The target is a DUF1033 domain-containing protein from Staphylococcaceae, possibly just one domain of the full protein.

Target sequence: MFKVVLLTADYEGWWFFSDWQEHVQVTINCESYKEMELQYIKMCKLLDQKYKVKQTGKYGITSFYNTCDIRYCDDCDDDVQIYHTPLMLIDGKLCEEHVKYLNFLK

The binder is a 119-residue nanobody, with this starting sequence: DVQLVESGGGLVQAGGSLRLSCAASGFTFSKRRMYWGRQAPGKGREWVSGINSKGLDTYYADSVKGRFTISRDNAKNTLYLQMNNLKPEDTALYYCARNPPIPSPNAYWGQGTQVTVSS

Modelled complex:
């Protein structure tokens, strides 16, 4: 089962903390690894157009955000930075090698 | 109002161990994810490890995996980093943060504690 998910959370998605499923905004089910890669790249391109900052972390995962996108965290009683991170999943497990979206732009 | 105070650094021979502590105040520590980062001379800041609010999920940079252990004591508002089998390349200023240890205008981290590993 190949999936691309979009996490919107107060952490970059490469951390993949156990509460990650609570932060999924979009799920794309794919029929193959190749389709998953194409959908991942497509989602990265859309996010790059919406958000001013991008950073790449562990496993080649890219996170997107605007520094002004701050939300109040009720549980924290504090403001937190919001990040948008597309992830590739195989059988519910995080891929440990993501397509480096920037390489397709070069 | 937010304060993060690191301690436990020092000079140690290669192969040795150190335990870093980070005392937190000014926010609800038990509800926040916490991180360790480091900065070696002449290099940018890099993440070392992260831990969720309950202390159940931990993550490590590949360069430290198997040697370093992050933990927390929410009753004492304290974050820890146990560093074993230290190498000269671990020499850096170590700091704790309540945001991921990559540059962000909303990141908050402490002043750091120096770790120096001699061969």
């Amino acid at each position: 089962m190949f999936k691309v998910v979009l996490l919107t959370a107060d952490y970059e998605g490469w951390w993949f903390f156990s509460d990650w499923q609570e932060h999924v905004q979009v799920t794309i089910n794919c029929e193959s690894y190749k389709e998953m890669e194409l959908q991942y790249i497509k989602m990265c391109k859309l996010l790059d157009q919406k958000y001013k900052v991008k950073q790449t972390g562990k496993y080649g995962i890219t996170s997107f955000y605007n520094t002004c996108d701050i939300r109040y965290c009720d549980d924290c009683d504090d403001d937190v930075q919001i990040y948008h991170t597309p992830l590739m999943l195989i059988d519910g497990k995080l891929c440990e090698e993501h397509v480096k979206y920037l390489n397709f732009l070069k | 109002d937010v304060q993060l105070v690191e301690s436990g650094g020092g000079l140690v021979q290669a192969g040795g161990s150190l335990r870093l502590s980070c005392a937190a105040s000014g926010f609800t520590f038990s509800k926040r994810r916490m991180y360790w980062g480091r900065q070696a001379p002449g290099k940018g800041r890099e993440w070392v490890s992260g831990i969720n609010s309950k202390g159940l999920d931990t993550y490590y940079a590949d360069s430290v995996k198997g040697r370093f252990t992050i933990s927390r004591d929410n009753a004492k508002n304290t974050l820890y980093l146990q560093m074993n089998n230290l190498k000269p390349e671990d020499t850096a200023l170590y700091y704790c943060a309540r945001n991921p240890p990559i540059p962000s205008p909303n990141a908050y981290w402490g002043q750091g504690t120096q770790v120096t590993v001699s061969s």

The site on the target combines an aromatic patch around Y11, W15 and F17, acidic residues such as D10, D19, E22 and D78, and a strand surface carrying Q55, Y65, Q81 and Y83. Numbering runs sequentially along each chain, without an antibody numbering scheme. Mutations are always in the nanobody, whose binding loops are CDR1, CDR2 and CDR3. Every structure and binding outcome here is a prediction, with no experimental measurement behind it.

Problem: What happens when the starting design takes R33Y in CDR1 and D57S in CDR2?

Solution: Predicted affinity decreases, so neither is kept. Binder R33 originally forms salt bridges with target D10 and D19, while binder D57 hydrogen-bonds to target S18. Tyrosine cannot replace that charge pairing, which may contribute, but the candidate cannot be placed reliably on the target.

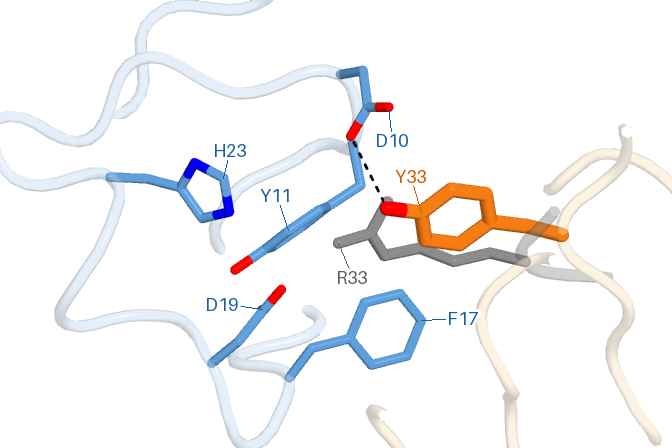
R33Y near target D10, Y11, F17 and D19, with the old side chain in gray, the new one in orange and target residues in blue. These views use one predicted model apiece and draw its polar contacts as dashes; the description keeps to bonds found in a majority of the models.

Problem: How does R33S fare alongside I51Y in CDR2?

Solution: The pair is predicted to weaken binding and is dropped. Serine lacks both arginine's charge and its reach toward target Y11 and F17. Binder I51 only grazes target F17, and with the new binding geometry uncertain, the tyrosine's role is unknown.

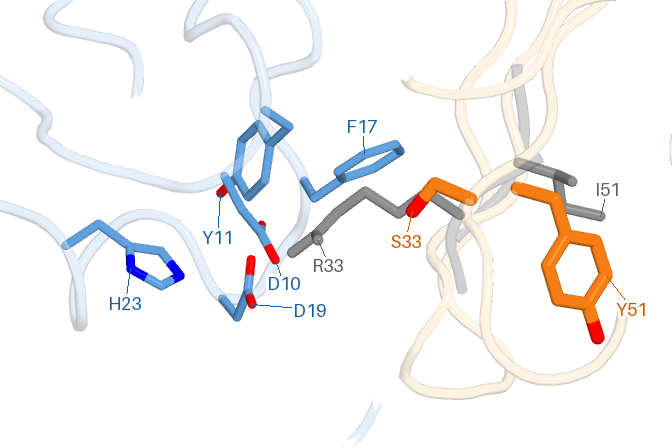
R33S and I51Y with target D10, Y11, F17 and D19.

Problem: What do the CDR2 mutations I51D and Y59L do?

Solution: Predicted affinity is about the same, and the starting design stays. Leucine preserves the packing against target W15 and F17 but loses the tyrosine's hydrogen bonds to the target backbone. Binder position 51 remains peripheral. A new hydrogen bond from binder T28 to target D77 may offer some compensation.

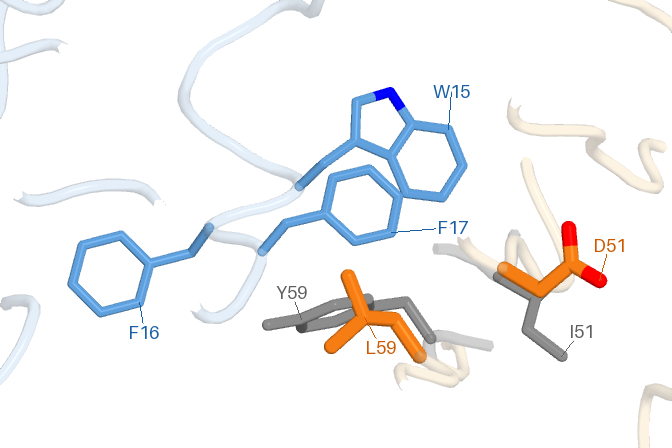
Y59L and I51D beside target W15, F16 and F17.

Problem: What if CDR1 receives T28V, R33F and Y35L?

Solution: The result is a predicted loss, and all three are discarded. These hydrophobic replacements remove binder R33's charge and the ring that binder Y35 rests against target W15 and F17. Binder T28 had only brushed target C76. No dependable bound structure shows which change matters.

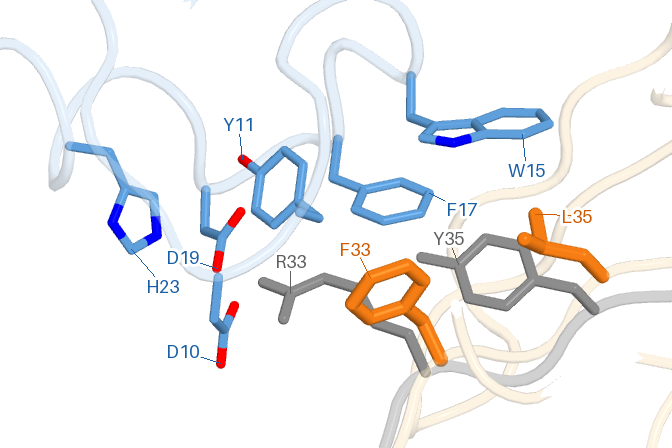
R33F and Y35L among target D10, W15, F17 and D19.

Problem: How does the design respond to R32N in CDR1 with N52D in CDR2?

Solution: The combination is computed to be unfavorable and is set aside. Asparagine cannot keep binder R32's salt bridge to target D78, and aspartate adds negative charge near target F17. Both could suit an acidic site poorly, although the candidate's placement is uncertain.

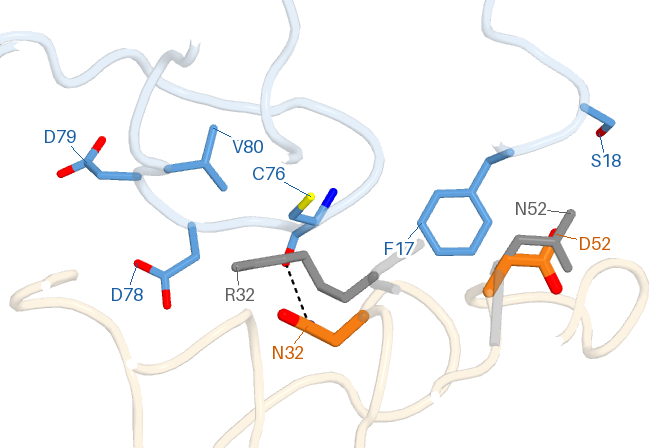
R32N and N52D with target F17, S18, C76 and D78.

Problem: What comes of I51F together with R98Y and P105T in CDR3?

Solution: Predicted affinity decreases sharply, so the starting design stands. There, binder R98 pairs with target D78, binder P105 lies against target T67, and binder I51 is marginal. Losing the salt bridge is a plausible cost, but three changes and an unresolved complex leave the cause open.

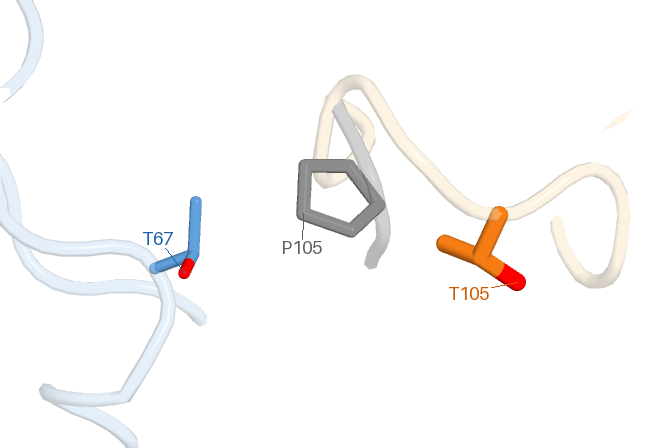
P105T near target T67, with the candidate overlaid on the earlier design's pose.

Problem: What is the effect of Y35V with D57S?

Solution: A large predicted loss rules the pair out. Valine is much smaller than the tyrosine lying against target W15 and F17, and serine shortens the binder's hydrogen-bonding partner for target S18. The new contacts cannot be established, so neither mutation can be singled out.

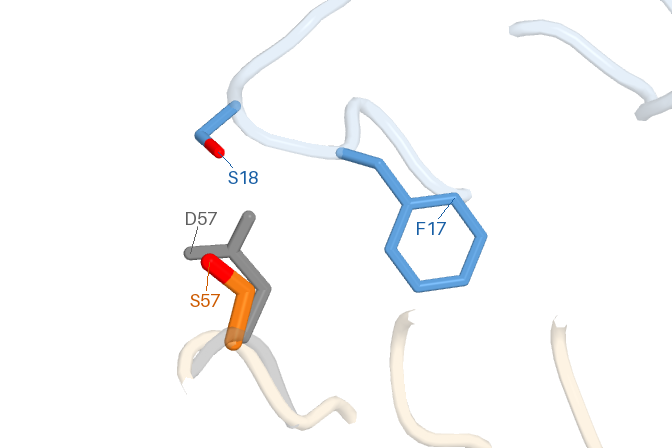
D57S near target F17 and S18, with the candidate overlaid on the earlier design's pose.

Problem: How does R33Y behave when paired with K54D in CDR2?

Solution: Predicted affinity increases, making this the best design so far, and both mutations carry forward. Binder Y33 keeps the packing against target Y11 and F17 and trades arginine's salt bridges for a hydrogen bond to target D19. A ring tipped with a hydroxyl seems suited to this mixed aromatic and acidic surface. Binder F27 and T28 also gain contacts with target D78 and C76, respectively.

Binder position 54 has no stable contact before or after, so the contacts do not explain why R33Y fares differently here than with D57S.

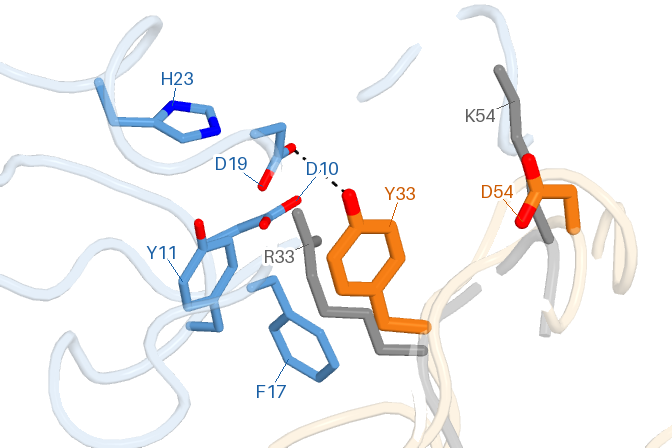
R33Y and K54D with target D10, Y11, F17 and D19.

Problem: What do S53R in CDR2 and P101N in CDR3 change?

Solution: Predicted binding holds about level, and neither is adopted. Arginine reaches target D19 and E22, forming salt bridges where serine had no lasting contact. Asparagine replaces a proline that skims target W15, and the new residue hydrogen-bonds to target Q55 and Y83. The cost of stripping water from these polar groups may cancel their benefit.

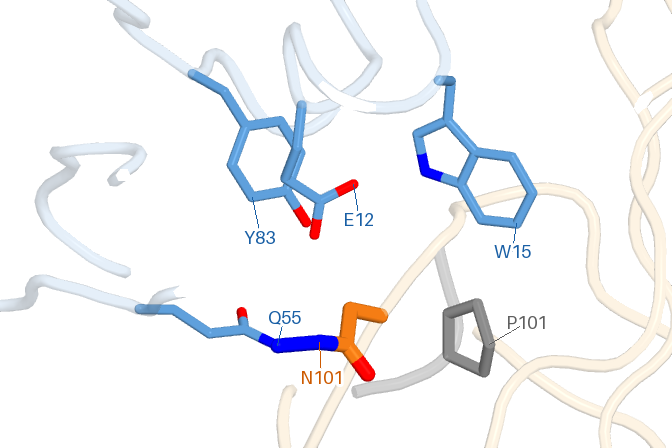
P101N among target E12, W15, Q55 and Y83.

Problem: What follows from one mutation in each loop, F27N, Y59F and P100T?

Solution: This is predicted to weaken binding greatly, and the candidate is dropped. All three original residues provide packing: binder F27 against target D78, binder Y59 against target W15, and binder P100 against target E12 and W15. Disturbing them together may be too much, though no trustworthy bound arrangement emerges to confirm it.

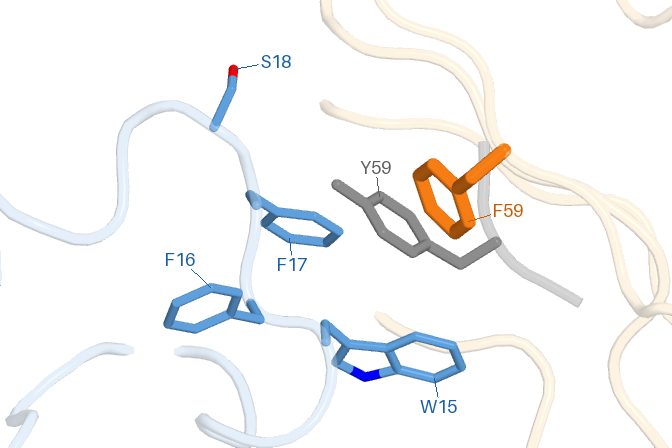
Y59F beside target W15, F16, F17 and S18.

Problem: How does D57S fare with S104L in CDR3?

Solution: There is little predicted change, so the best design so far stays. Binder S57 retains the hydrogen bonds to target S18. Leucine settles against target Q81, whereas the serine it replaces only grazed target Y83. Even a new salt bridge from binder R32 to target D10 brings no clear net benefit.

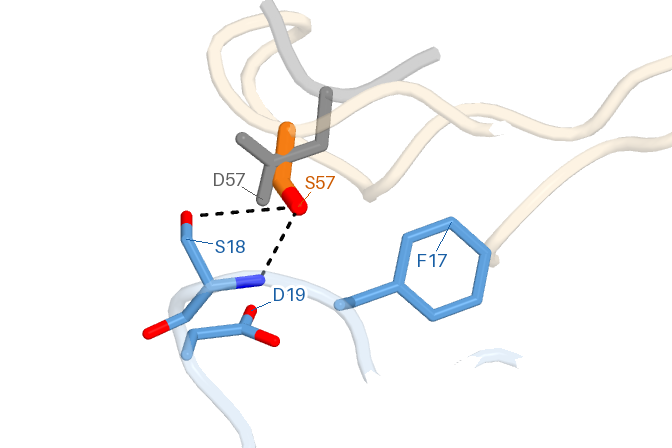
D57S with target F17, S18 and D19.

Problem: What happens with Y35V and the CDR2 mutation G50S?

Solution: The modelled interface deteriorates markedly, and both are rejected. Valine loses the tyrosine's hold on target W15 and F17, although the new serine contacts target W15. Binder Y33 also switches its hydrogen bond from target D19 to E12. Poorer coverage of the aromatic patch may contribute.

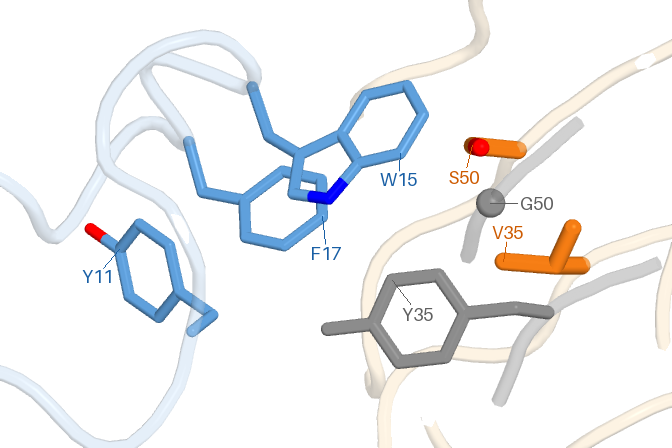
Y35V and G50S near target Y11, W15 and F17.

Problem: And what if Y35V comes with P100V?

Solution: Predicted affinity is roughly unchanged, and the pair is not kept. Binder V35 now reaches target W15, while binder V100 loses proline's contacts with target E12 and W15. Binder Y33 again switches hydrogen-bond partners, but this time also leans on target W15, perhaps compensating. The cost of Y35V appears to depend on its neighbors.

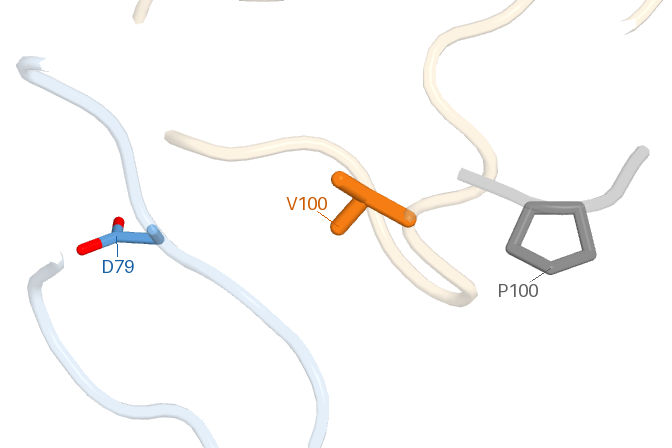
P100V near target D79, with the old binder overlaid on the new pose.

Problem: What do P101N and S104L do together in CDR3?

Solution: They give a predicted gain, and both join the best design so far. The old side chains hardly reached the target. Binder N101 now packs against target Y65 and Y83, hydrogen-bonding to the first and, through its backbone, to the second. Binder L104 rests on target Q81, and binder N99 gains a hydrogen bond to target Y83.

Each mutation appeared earlier in a neutral pair, so they may cooperate to seat the loop against the target's strands.

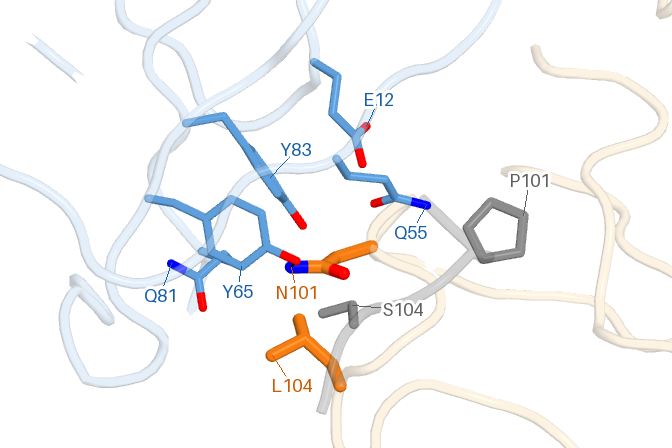
P101N and S104L with target Y65, Q81 and Y83, with the old binder overlaid on the new pose.

Problem: How does this design take D57S with P103L in CDR3?

Solution: The pair is computed to be about neutral and is left out. Serine again preserves the contacts with target F17 and S18. Leucine finds no stable partner where proline had brushed target Q55 and Y65. Elsewhere, binder R32 gains a salt bridge to target D10 while binder N101 loses packing against target Y65, among shifts that may balance out.

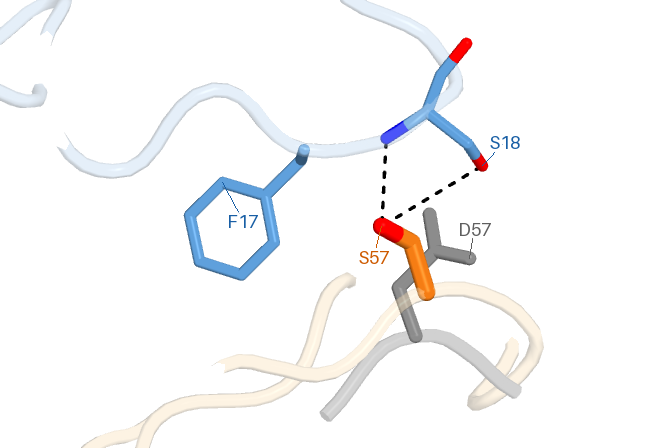
D57S beside target F17 and S18.

Problem: What is the result of G50N, R98G and N99D?

Solution: Predicted affinity decreases steeply, and none is retained. Glycine removes binder R98's salt bridge to target D78. Aspartate puts negative charge where binder N99 hydrogen-bonded to target Y83, and asparagine adds bulk near target W15 and F17. Repulsion or crowding could be responsible, but the complex is too uncertain to tell.

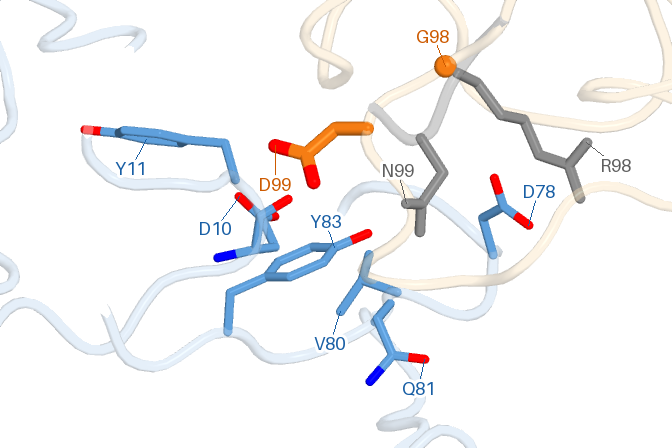
N99D and R98G near target D10, D78 and Y83, with the candidate overlaid on the earlier design's pose.

Problem: What about Y59A with P100K?

Solution: This is computed to be strongly unfavorable and is discarded. Binder Y59 covered target W15, F16 and F17 and hydrogen-bonded to the target backbone, whereas alanine touches only W15. Lysine keeps none of proline's contacts with target Y11, E12, W15 and Y83. Lost aromatic packing is a likely cause, despite a charge that might seem to suit this site.

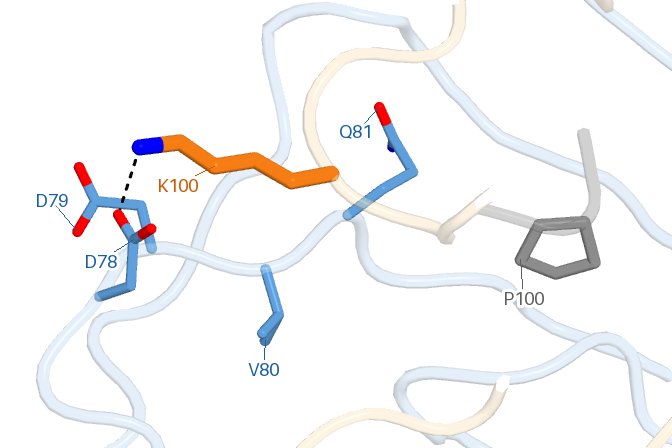
P100K near target D78, D79, V80 and Q81, with the old binder overlaid on the new pose.

Problem: How do S53R, D57S and P103F perform as a set?

Solution: They are predicted to strengthen binding, and all three enter the best design so far. Arginine gives the previously unengaged binder position 53 a salt bridge to target E22. Binder S57 keeps the hydrogen bond to target S18's backbone but loses the one to its side chain. Phenylalanine lies against target Q55, which proline scarcely reached.

Binder R32 also gains a salt bridge to target D10. Better charge matching and the broad ring may both help, but their effects are not separated.

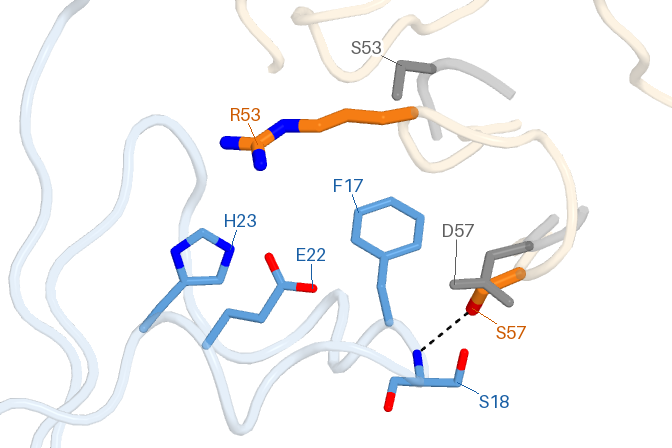
D57S and S53R with target F17, S18, E22 and H23.

Problem: What do F103T and L104G do to CDR3?

Solution: The modelled interface deteriorates, so binder F103 and L104 stay. Threonine and glycine lose the packing against target Q55 and Q81, respectively, although binder P100 regains contact with target E12. The smaller residues probably lack the reach, and glycine may also loosen the loop.

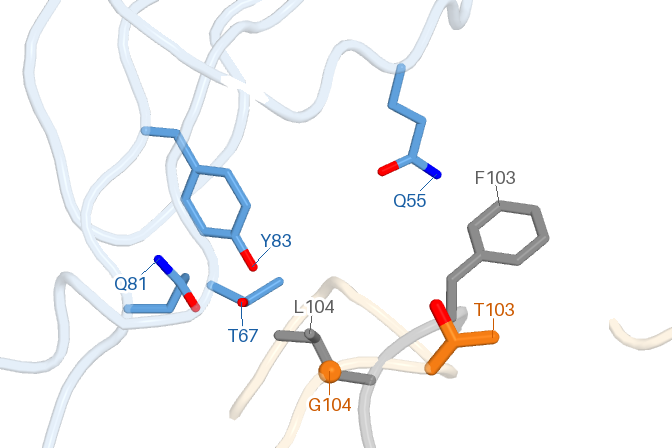
L104G and F103T near target Q55, T67, Q81 and Y83.

The best design overall carries R33Y, S53R, K54D, D57S, P101N, P103F and S104L. It shows a large predicted gain over the start, and its interface is modelled with confidence.

Final sequence: DVQLVESGGGLVQAGGSLRLSCAASGFTFSKRYMYWGRQAPGKGREWVSGINRDGLSTYYADSVKGRFTISRDNAKNTLYLQMNNLKPEDTALYYCARNPNIFLPNAYWGQGTQVTVSS

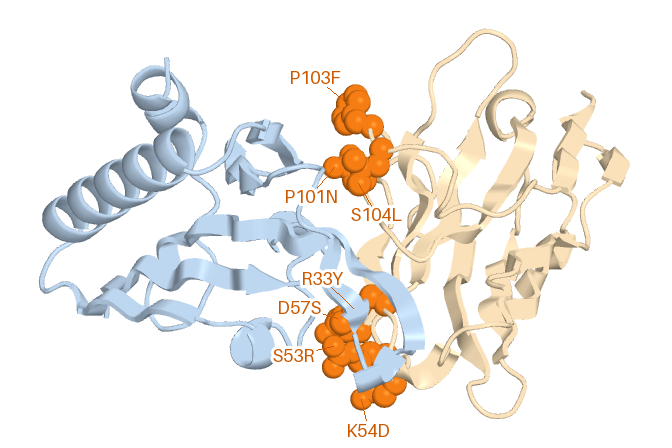
The whole final complex, with the target in pale blue, the binder in pale orange and side chains that differ from the start as orange spheres.

For this target, the predictions favor a binder that covers the aromatic patch with rings. Binder Y33, Y35, Y59, P100 and framework W47 share that job, with Y33 also hydrogen-bonding to target D19 and H23. Around the patch, the predictions favor arginines placed to meet acids: binder R32 with target D10 and D78, binder R98 with target D78, and binder R53 with target E22. Placement seems to matter more than net charge, since R33Y with K54D removes positive charge and still gives a predicted gain.

On the strand surface, the favored combination is a hydrogen-bonding asparagine at binder position 101 with bulky hydrophobic residues at 103 and 104. A small polar residue at binder position 57 is enough to meet target S18 once Y33 and D54 are in place on the binder.

The predictions argue against removing binder R32 or R98, shrinking positions 103 and 104 together, or putting a polar or charged residue at 100. Trimming the tyrosines at binder positions 35 and 59 is risky, although each tolerates an aliphatic replacement in one pairing. Because every candidate changes several residues, these preferences are best applied as combinations.